Client: The target is the CDC48 N-terminal subdomain domain-containing protein from Mesangiospermae, possibly just one domain of it: MANQAESFDSKGTKHDFNTVILERKKAPNRLIVDEAINGDNSVVTLHPETMEKLQLFRGDTILIKGKKRKDTIYIALADDTCDEAKIRMNKVVRSNLRVRLGDVVSVH

The starting nanobody is: QVQLVESGGGLVQPGGRLRLSCAASGFTFSNYIMQWYRQSPGTERELVAAISTSGGDTDYGDSVKGRFTISRDNAKTTVYLEMNSLKPEDTATYYCSARDLYDQYWGRGTQVTVSS

Here is the predicted structure of the unmutated complex.
């Protein structure tokens, strides 16, 4: 009775909590595909913080690796309305990479 | 507690139509890409449709393009699947799913049966 005073569930278990945090930090170049704001087929958009972590400047050319060994180069732009975990790309870009909304791609 | 509750399934004749709904709660709905999957016995679950966080863009499985429409209402935290020109091959359990980078949440599913 007296030895269960410590919170073993401080907002998630102590082990699961630490594991989730570590996994979210491990791969800043892996991003989930969401919709583009503009129709430019040569452009993808990232959050400025993600650009900084990847050492990218606005207008840099990046390689995106999609599915079925499809990879292609795109121009990276920054927009702070983009979630840090997301990359925005239009339907043509998604088709070229053989990905769908919600898929994970990697940026190189 | 994340909850996704599908409704609107049923029995329909070929060429018919149905509208599925998925009420979501327990997470910030507008931050999630929403999807519909389906599964028939003995097969793997397959993506039917996906809709962007804002609702401004969509993707569809090849077999349903032109017949199905996904939509969302972020104020009502609900995602929809409007199914037209239904075929027997569309018979399956349809699942609502919420997707982010680390987590994928699933509803219980709603049965759609297309039969003469």
């Amino acid at each position: 009775m007296a030895n269960q005073a410590e919170s073993f569930d401080s907002k998630g278990t102590k082990h699961d909590f630490n594991t989730v945090i570590l996994e979210r930090k491990k791969a800043p170049n892996r991003l989930i595909v969401d919709e583009a704001i503009n129709g430019d087929n040569s452009v993808v958009t990232l959050h400025p913080e993600t650009m900084e972590k990847l050492q990218l400047f606005r207008g840099d050319t990046i390689l995106i690796k999609g599915k079925k060994r499809k990879d292609t180069i795109y121009i990276a732009l920054a927009d702070d309305t983009c979630d840090e975990a997301k990359i925005r790309m239009n339907k043509v870009v998604r088709s070229n990479l053989r990905v769908r909304l919600g898929d994970v791609v990697s940026v190189h | 507690q994340v909850q996704l509750v599908e409704s609107g399934g049923g029995l329909v004749q070929p060429g018919g139509r149905l509208r599925l709904s998925c009420a979501a709660s327990g997470f910030t709905f507008s931050n999630y890409i929403m999807q519909w999957y389906r599964q028939s016995p003995g097969t793997e679950r397959e993506l039917v449709a996906a809709i962007s966080t804002s609702g401004g863009d969509t993707d569809y499985g090849d077999s349903v393009k032109g017949r199905f429409t996904i939509s969302r209402d972020n104020a009502k935290t609900t995602v929809y699947l409007e199914m037209n020109s239904l075929k027997p091959e569309d018979t399956a359990t349809y699942y609502c799913s919420a997707r982010d980078l680390y987590d994928q949440y699933w509803g219980r599913g709603t049965q759609v049966t297309v039969s003469s």

Where do they meet?

Consultant: The binder's CDR2 lies against the target's Asp34, Glu35, Lys91, Arg94 and Leu101, while CDR3 reaches Ile32, Val104 and Arg24. Numbering is sequential along each chain, not an antibody scheme. All structures and outcomes here come from computation, not measurement. Each variant is compared with the parent, the best design so far.

Client: What does isoleucine 33 to glutamine do in CDR1?

Consultant: Ile33 rests against the target's Ile32, Asp34, Leu101 and Gly102. The swap is predicted to be severely damaging. Glutamine hydrogen-bonds to Asp34 and the Gly102 backbone, but the binder shifts and its Thr53 loses its bonds to Asp34. New polar bonds apparently cannot replace the nonpolar fit.

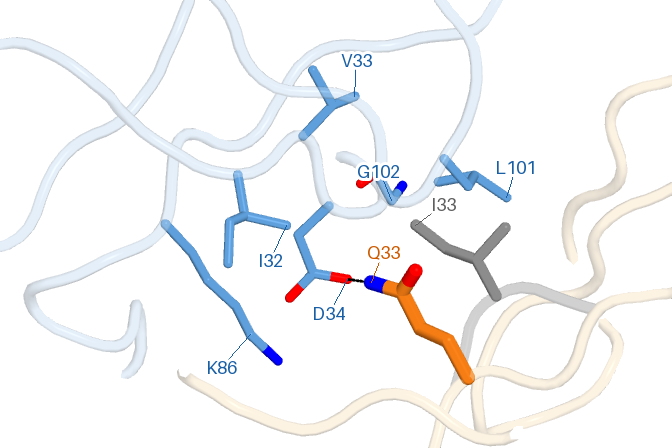
Isoleucine 33 to glutamine near target Ile32, Asp34, Leu101 and Gly102, with the old side chain gray, the new one orange and target residues blue. Only one of the repeated predictions is pictured each time, with dashes for its possible hydrogen bonds; a bond that most other predictions lack is treated as absent in the text.

Client: And aspartate 57 to tyrosine in CDR2?

Consultant: Asp57 forms salt bridges with the target's Lys91 and Arg94, and its backbone bonds to Glu35. Predicted affinity is far lower, and no reliable binding arrangement emerges. Lost charge and added bulk could both contribute.

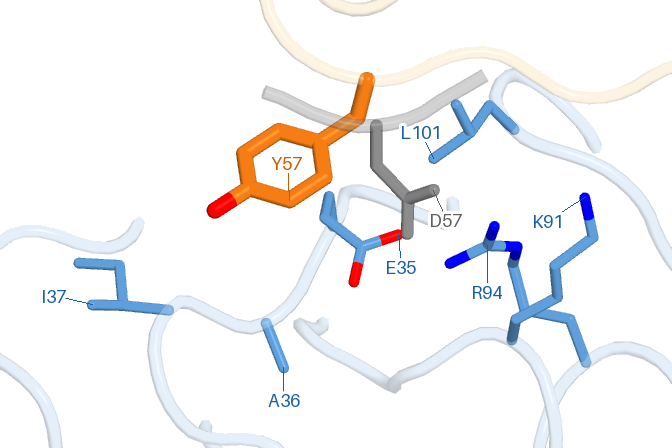
Aspartate 57 to tyrosine near target Glu35, Lys91 and Arg94.

Client: What about serine 54 to arginine in the same loop?

Consultant: Ser54 hydrogen-bonds to the target's Glu35. The swap is predicted to be tolerated, with no clear gain, so the parent stays. Arginine only grazes target Glu35 and Arg88, suggesting that the serine's bond is dispensable.

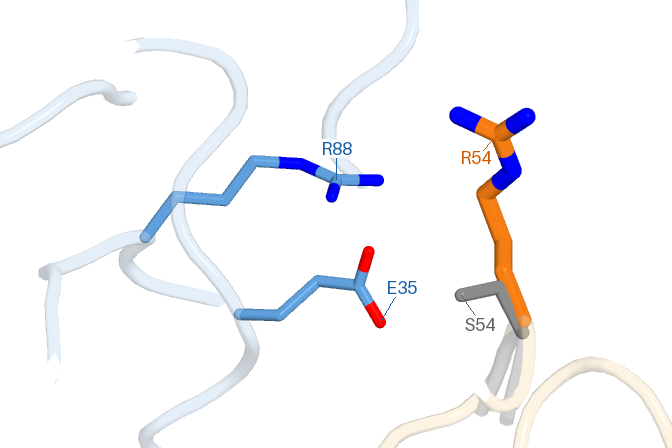
Serine 54 to arginine near target Glu35 and Arg88.

Client: How does aspartate 57 to glutamine fare?

Consultant: This replaces the acid paired with target Lys91 and Arg94, and it is expected to hurt. Glutamine keeps the Glu35 contacts and hydrogen-bonds to target Arg94 and the Ala36 backbone, but forms no salt bridges. Since even this polar substitute falls short, the charge itself probably matters.

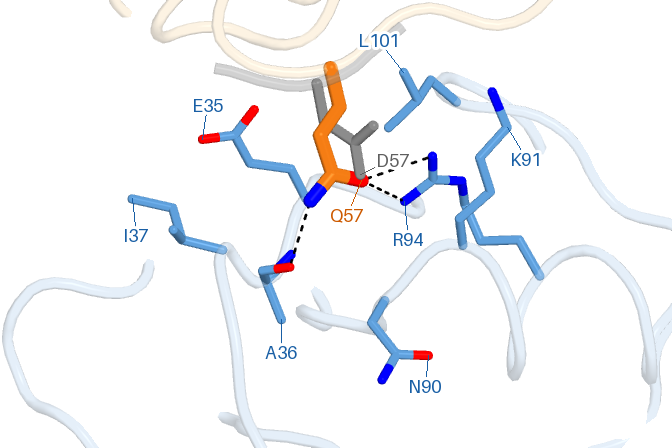
Aspartate 57 to glutamine near target Glu35, Ala36, Lys91 and Arg94.

Client: In CDR3, what about arginine 99 to tryptophan with tyrosine 102 to glutamate?

Consultant: Arg99 touches the target's Gly102, and Tyr102 leans on its Arg24. Together the swaps are predicted to destabilize the complex greatly. The binder's placement becomes uncertain, so contacts cannot explain the loss or show which swap causes it.

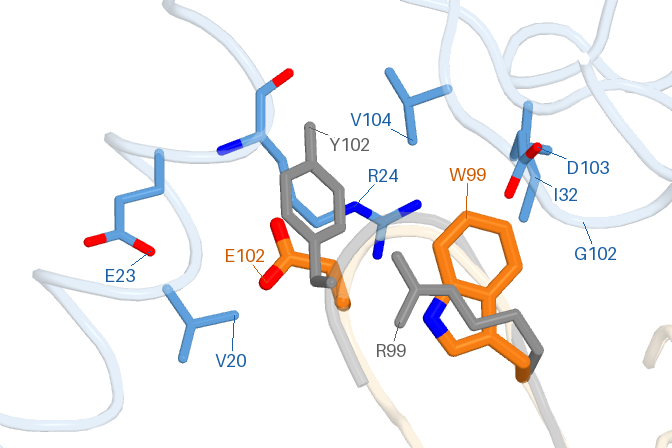
Arginine 99 to tryptophan and tyrosine 102 to glutamate, laid onto the parent's pose near target Arg24 and Gly102.

Client: Suppose CDR2 takes threonine 58 to serine and aspartate 59 to threonine?

Consultant: Thr58 bonds through its backbone to target Lys91. Asp59 forms a salt bridge with target Arg94, lies against Arg100 and Leu101, and bonds to the Leu101 backbone. The pair is expected to hurt badly, leaving no dependable pose. Serine retains a backbone able to bond, so I suspect the missing acid, though the swaps are not separated.

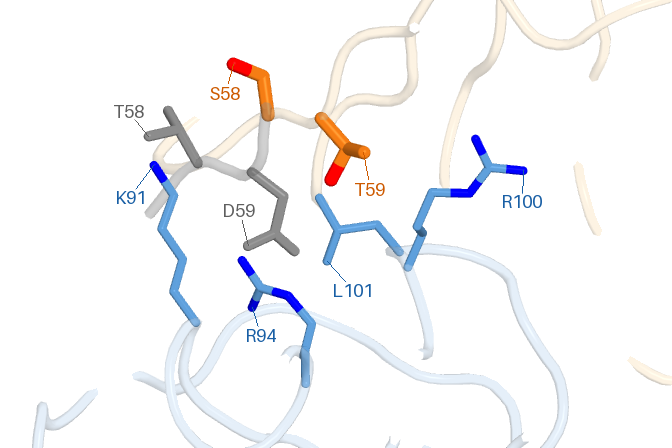
Threonine 58 to serine and aspartate 59 to threonine near target Lys91, Arg94, Arg100 and Leu101.

Client: What happens with isoleucine 33 to valine?

Consultant: Ile33 is the residue against target Ile32, Asp34, Leu101 and Gly102. This swap is predicted to be advantageous, and the variant becomes the parent. Valine gives up Ile32 but keeps the others, while binder Thr53 gains contact with target Lys86, and binder Arg99 with target Val104. Unlike glutamine, valine stays nonpolar, and its smaller size may let neighbors settle closer.

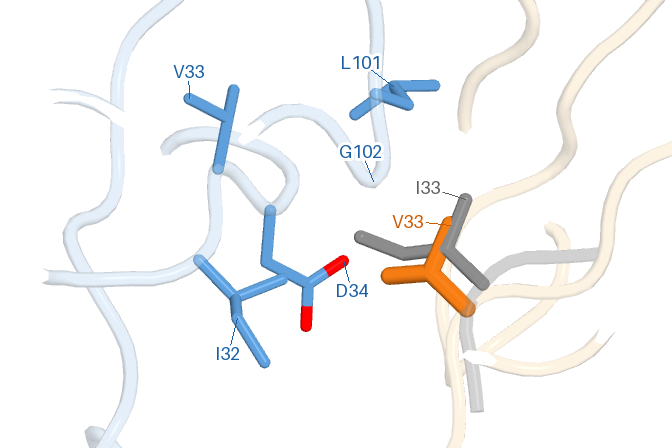
Isoleucine 33 to valine near target Ile32, Asp34, Leu101 and Gly102.

Client: And aspartate 59 to methionine alone?

Consultant: Asp59 links the target's Arg94 and Leu101 backbone. With methionine, predicted affinity is much lower and the pose is unresolved. Methionine could offer nonpolar contact but cannot replace a carboxylate, which points to the acid's polar bonds as important.

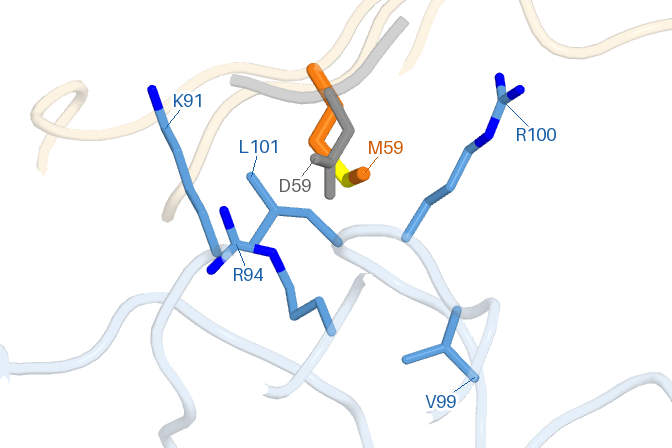
Aspartate 59 to methionine near target Arg94, Arg100 and Leu101.

Client: What about threonine 53 to lysine with aspartate 57 to serine?

Consultant: Thr53 hydrogen-bonds to target Asp34 and touches Lys86, while Asp57 pairs with target Lys91 and Arg94. The combination is predicted to be highly damaging, with no trustworthy placement. Removing the acid fits the earlier losses at 57, but lysine's share is unknown.

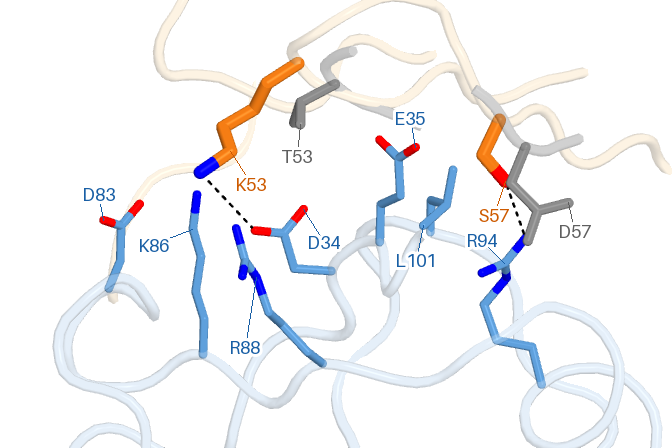
Threonine 53 to lysine and aspartate 57 to serine near target Asp34, Glu35, Lys86 and Arg94.

Client: How about asparagine 31 to methionine with aspartate 59 to proline?

Consultant: Asn31 in CDR1 makes a backbone bond to target Lys86, and Asp59 engages target Arg94 and Leu101. These swaps are predicted to destabilize the complex severely, again without a settled pose. Proline removes the acid and constrains the backbone, which may be enough, so position 31 cannot be judged.

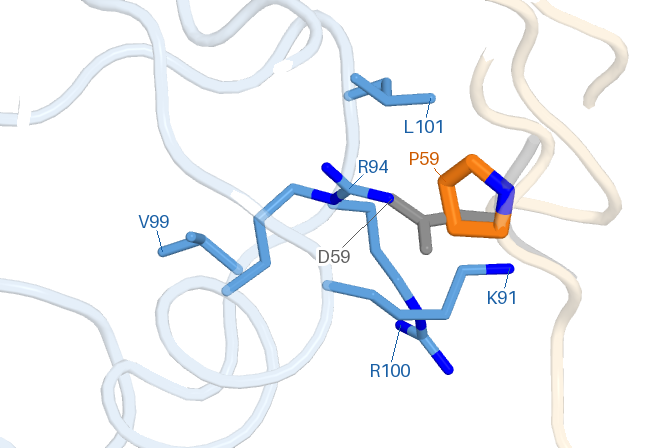
Aspartate 59 to proline, laid onto the parent's pose near target Arg94, Arg100 and Leu101.

Client: What do aspartate 103 to isoleucine and tyrosine 105 to serine do in CDR3?

Consultant: Asp103 only brushes target Arg24, and Tyr105 has no consistent contact. The pair is expected to help, and both swaps enter the parent. Ile103 rests on target Thr19, while Ser105 skims Asn18 and Thr19. Binder Tyr102 leaves target Arg24 and bonds backbone to backbone with Leu22 and Glu23. The gain may come from CDR3 lining up along this stretch, though neither swap can yet take the credit.

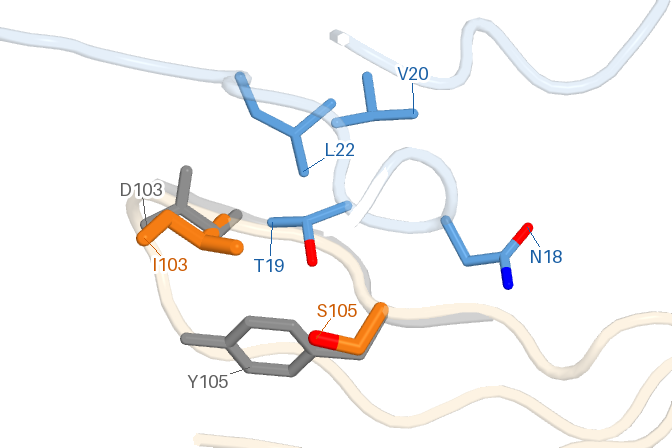
Aspartate 103 to isoleucine and tyrosine 105 to serine, with the old binder laid onto the new pose near target Asn18, Thr19, Val20 and Leu22.

Client: What if Ser105 stays and we take isoleucine 103 to aspartate?

Consultant: Ile103 sits on target Thr19. Predicted affinity is lower after this reversal. Aspartate finds no lasting partner, and binder Tyr102 loses its backbone bonds to target Leu22 and Glu23. This isolates a contribution from position 103, where a nonpolar side chain seems to hold the loop in place.

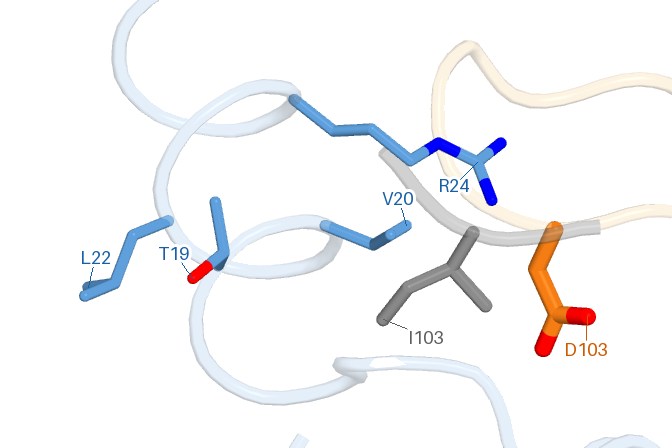
Isoleucine 103 to aspartate near target Thr19, Val20 and Leu22.

Client: And serine 54 to arginine with isoleucine 103 to glutamate?

Consultant: Ser54 bonds to target Glu35, and Ile103 contacts target Thr19. The variant is predicted to be damaging. Arg54 lies near the target's like-charged Arg88, and Glu103 makes no stable contact. The binder shifts, losing backbone bonds from its Tyr102 and Gln104. Arginine is tolerated in the starting design, so an acid at 103 is the likelier cause, although repulsion may add to it.

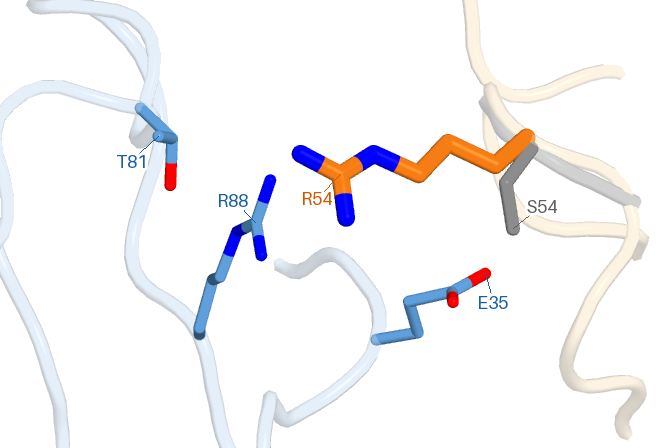
Serine 54 to arginine near target Glu35 and Arg88.

Client: What about glutamine 35 to aspartate with isoleucine 103 to valine?

Consultant: Gln35 in CDR1 bonds to the target's Leu101 backbone, and Ile103 lies on target Thr19. The pair is predicted to stabilize the complex, making this variant the parent. Valine keeps the Thr19 contact, while Asp35 hardly reaches Leu101. Binder Asp57 gains contact with target Leu101, but binder Val33 loses target Asp34, and binder Arg99 nears the like-charged target Arg30. These mixed changes do not clearly explain the gain or assign it to either swap.

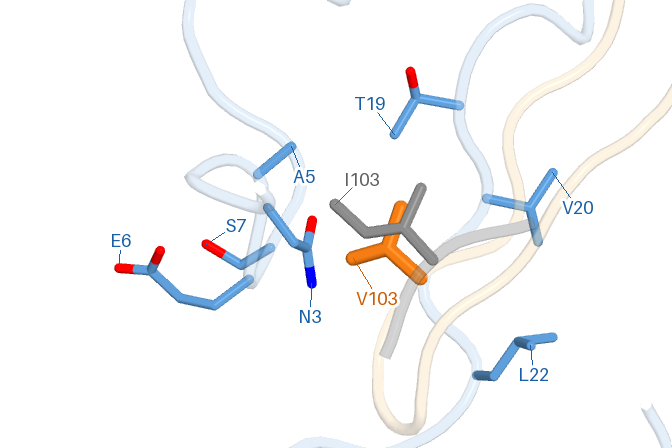
Isoleucine 103 to valine near target Thr19, Val20 and Leu22.

Client: How do tyrosine 32 to phenylalanine and leucine 101 to aspartate fare?

Consultant: Tyr32 in CDR1 has no regular target contact, whereas the binder's Leu101 in CDR3 nestles against target Arg30, Leu31, Ile32 and Val104. The variant is expected to hurt greatly. Phe32 also stays clear, and Asp101 only skims target Lys26, Ile32 and Ala85. The pose moves, and binder Val103 leaves target Thr19. Putting a charge on a largely nonpolar patch is the probable cause, though it is not isolated.

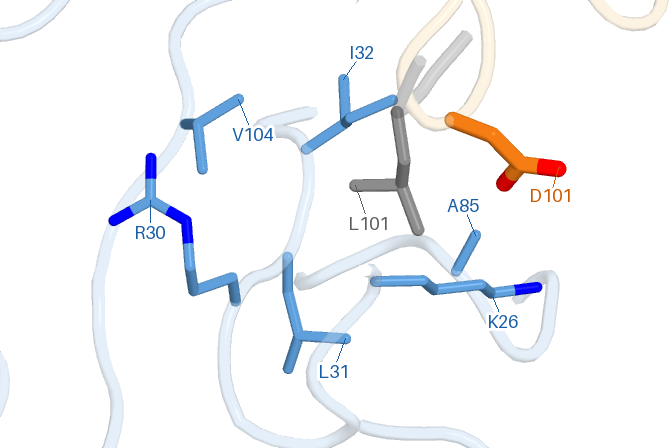
Leucine 101 to aspartate near target Arg30, Leu31, Ile32 and Val104.

Client: And tyrosine 102 to asparagine?

Consultant: Tyr102 makes backbone bonds with target Leu22 and Glu23 and lies against Glu23 and Lys26. Predicted affinity is lower with asparagine. The backbone bonds survive, but the side chain contacts target Asp9 and Ser10 instead, suggesting that the ring's packing adds something of its own.

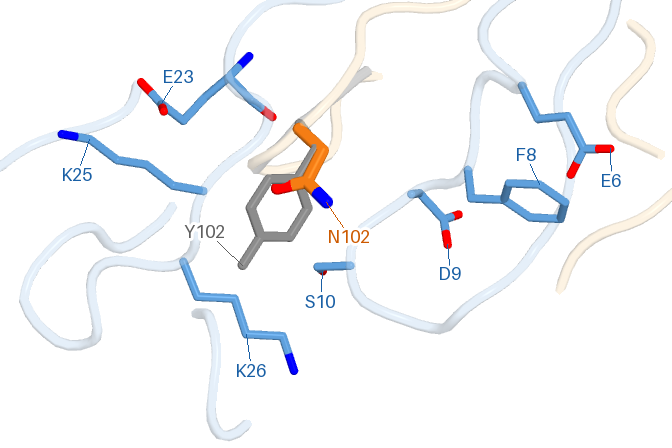
Tyrosine 102 to asparagine near target Asp9, Ser10, Glu23 and Lys26.

Client: Which design comes out best overall?

Consultant: The one with Val33, Asp35, Val103 and Ser105. Its modelled interface is confident, and its predicted affinity is far higher than the starting design's.

Its sequence is: QVQLVESGGGLVQPGGRLRLSCAASGFTFSNYVMDWYRQSPGTERELVAAISTSGGDTDYGDSVKGRFTISRDNAKTTVYLEMNSLKPEDTATYYCSARDLYVQSWGRGTQVTVSS

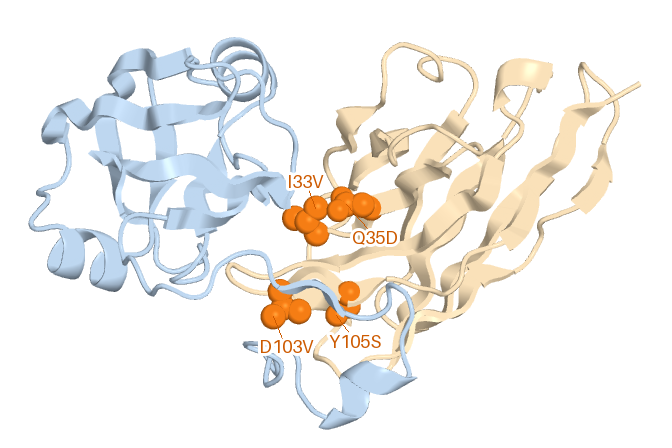
The final complex, with the target pale blue, the binder pale orange and side chains that differ from the start as orange spheres.

Client: So what does this target want from a binder?

Consultant: The predictions favor aspartates at binder positions 57 and 59, facing the target's basic Lys91 and Arg94, with Thr53 bonding to target Asp34 nearby. They favor compact nonpolar side chains elsewhere: valine at 33 against target Leu101 and Gly102, valine or isoleucine at 103 on target Thr19, and probably leucine at 101 against target Ile32 and Val104. Tyrosine suits 102, where the binder's backbone pairs with the target's, as it also does at Gln104 and Trp106. Position 54 appears more permissive.

The changes they disfavor are removing either of those aspartates, putting glutamine at 33 or asparagine at 102, and placing an acid at 103 or, probably, 101.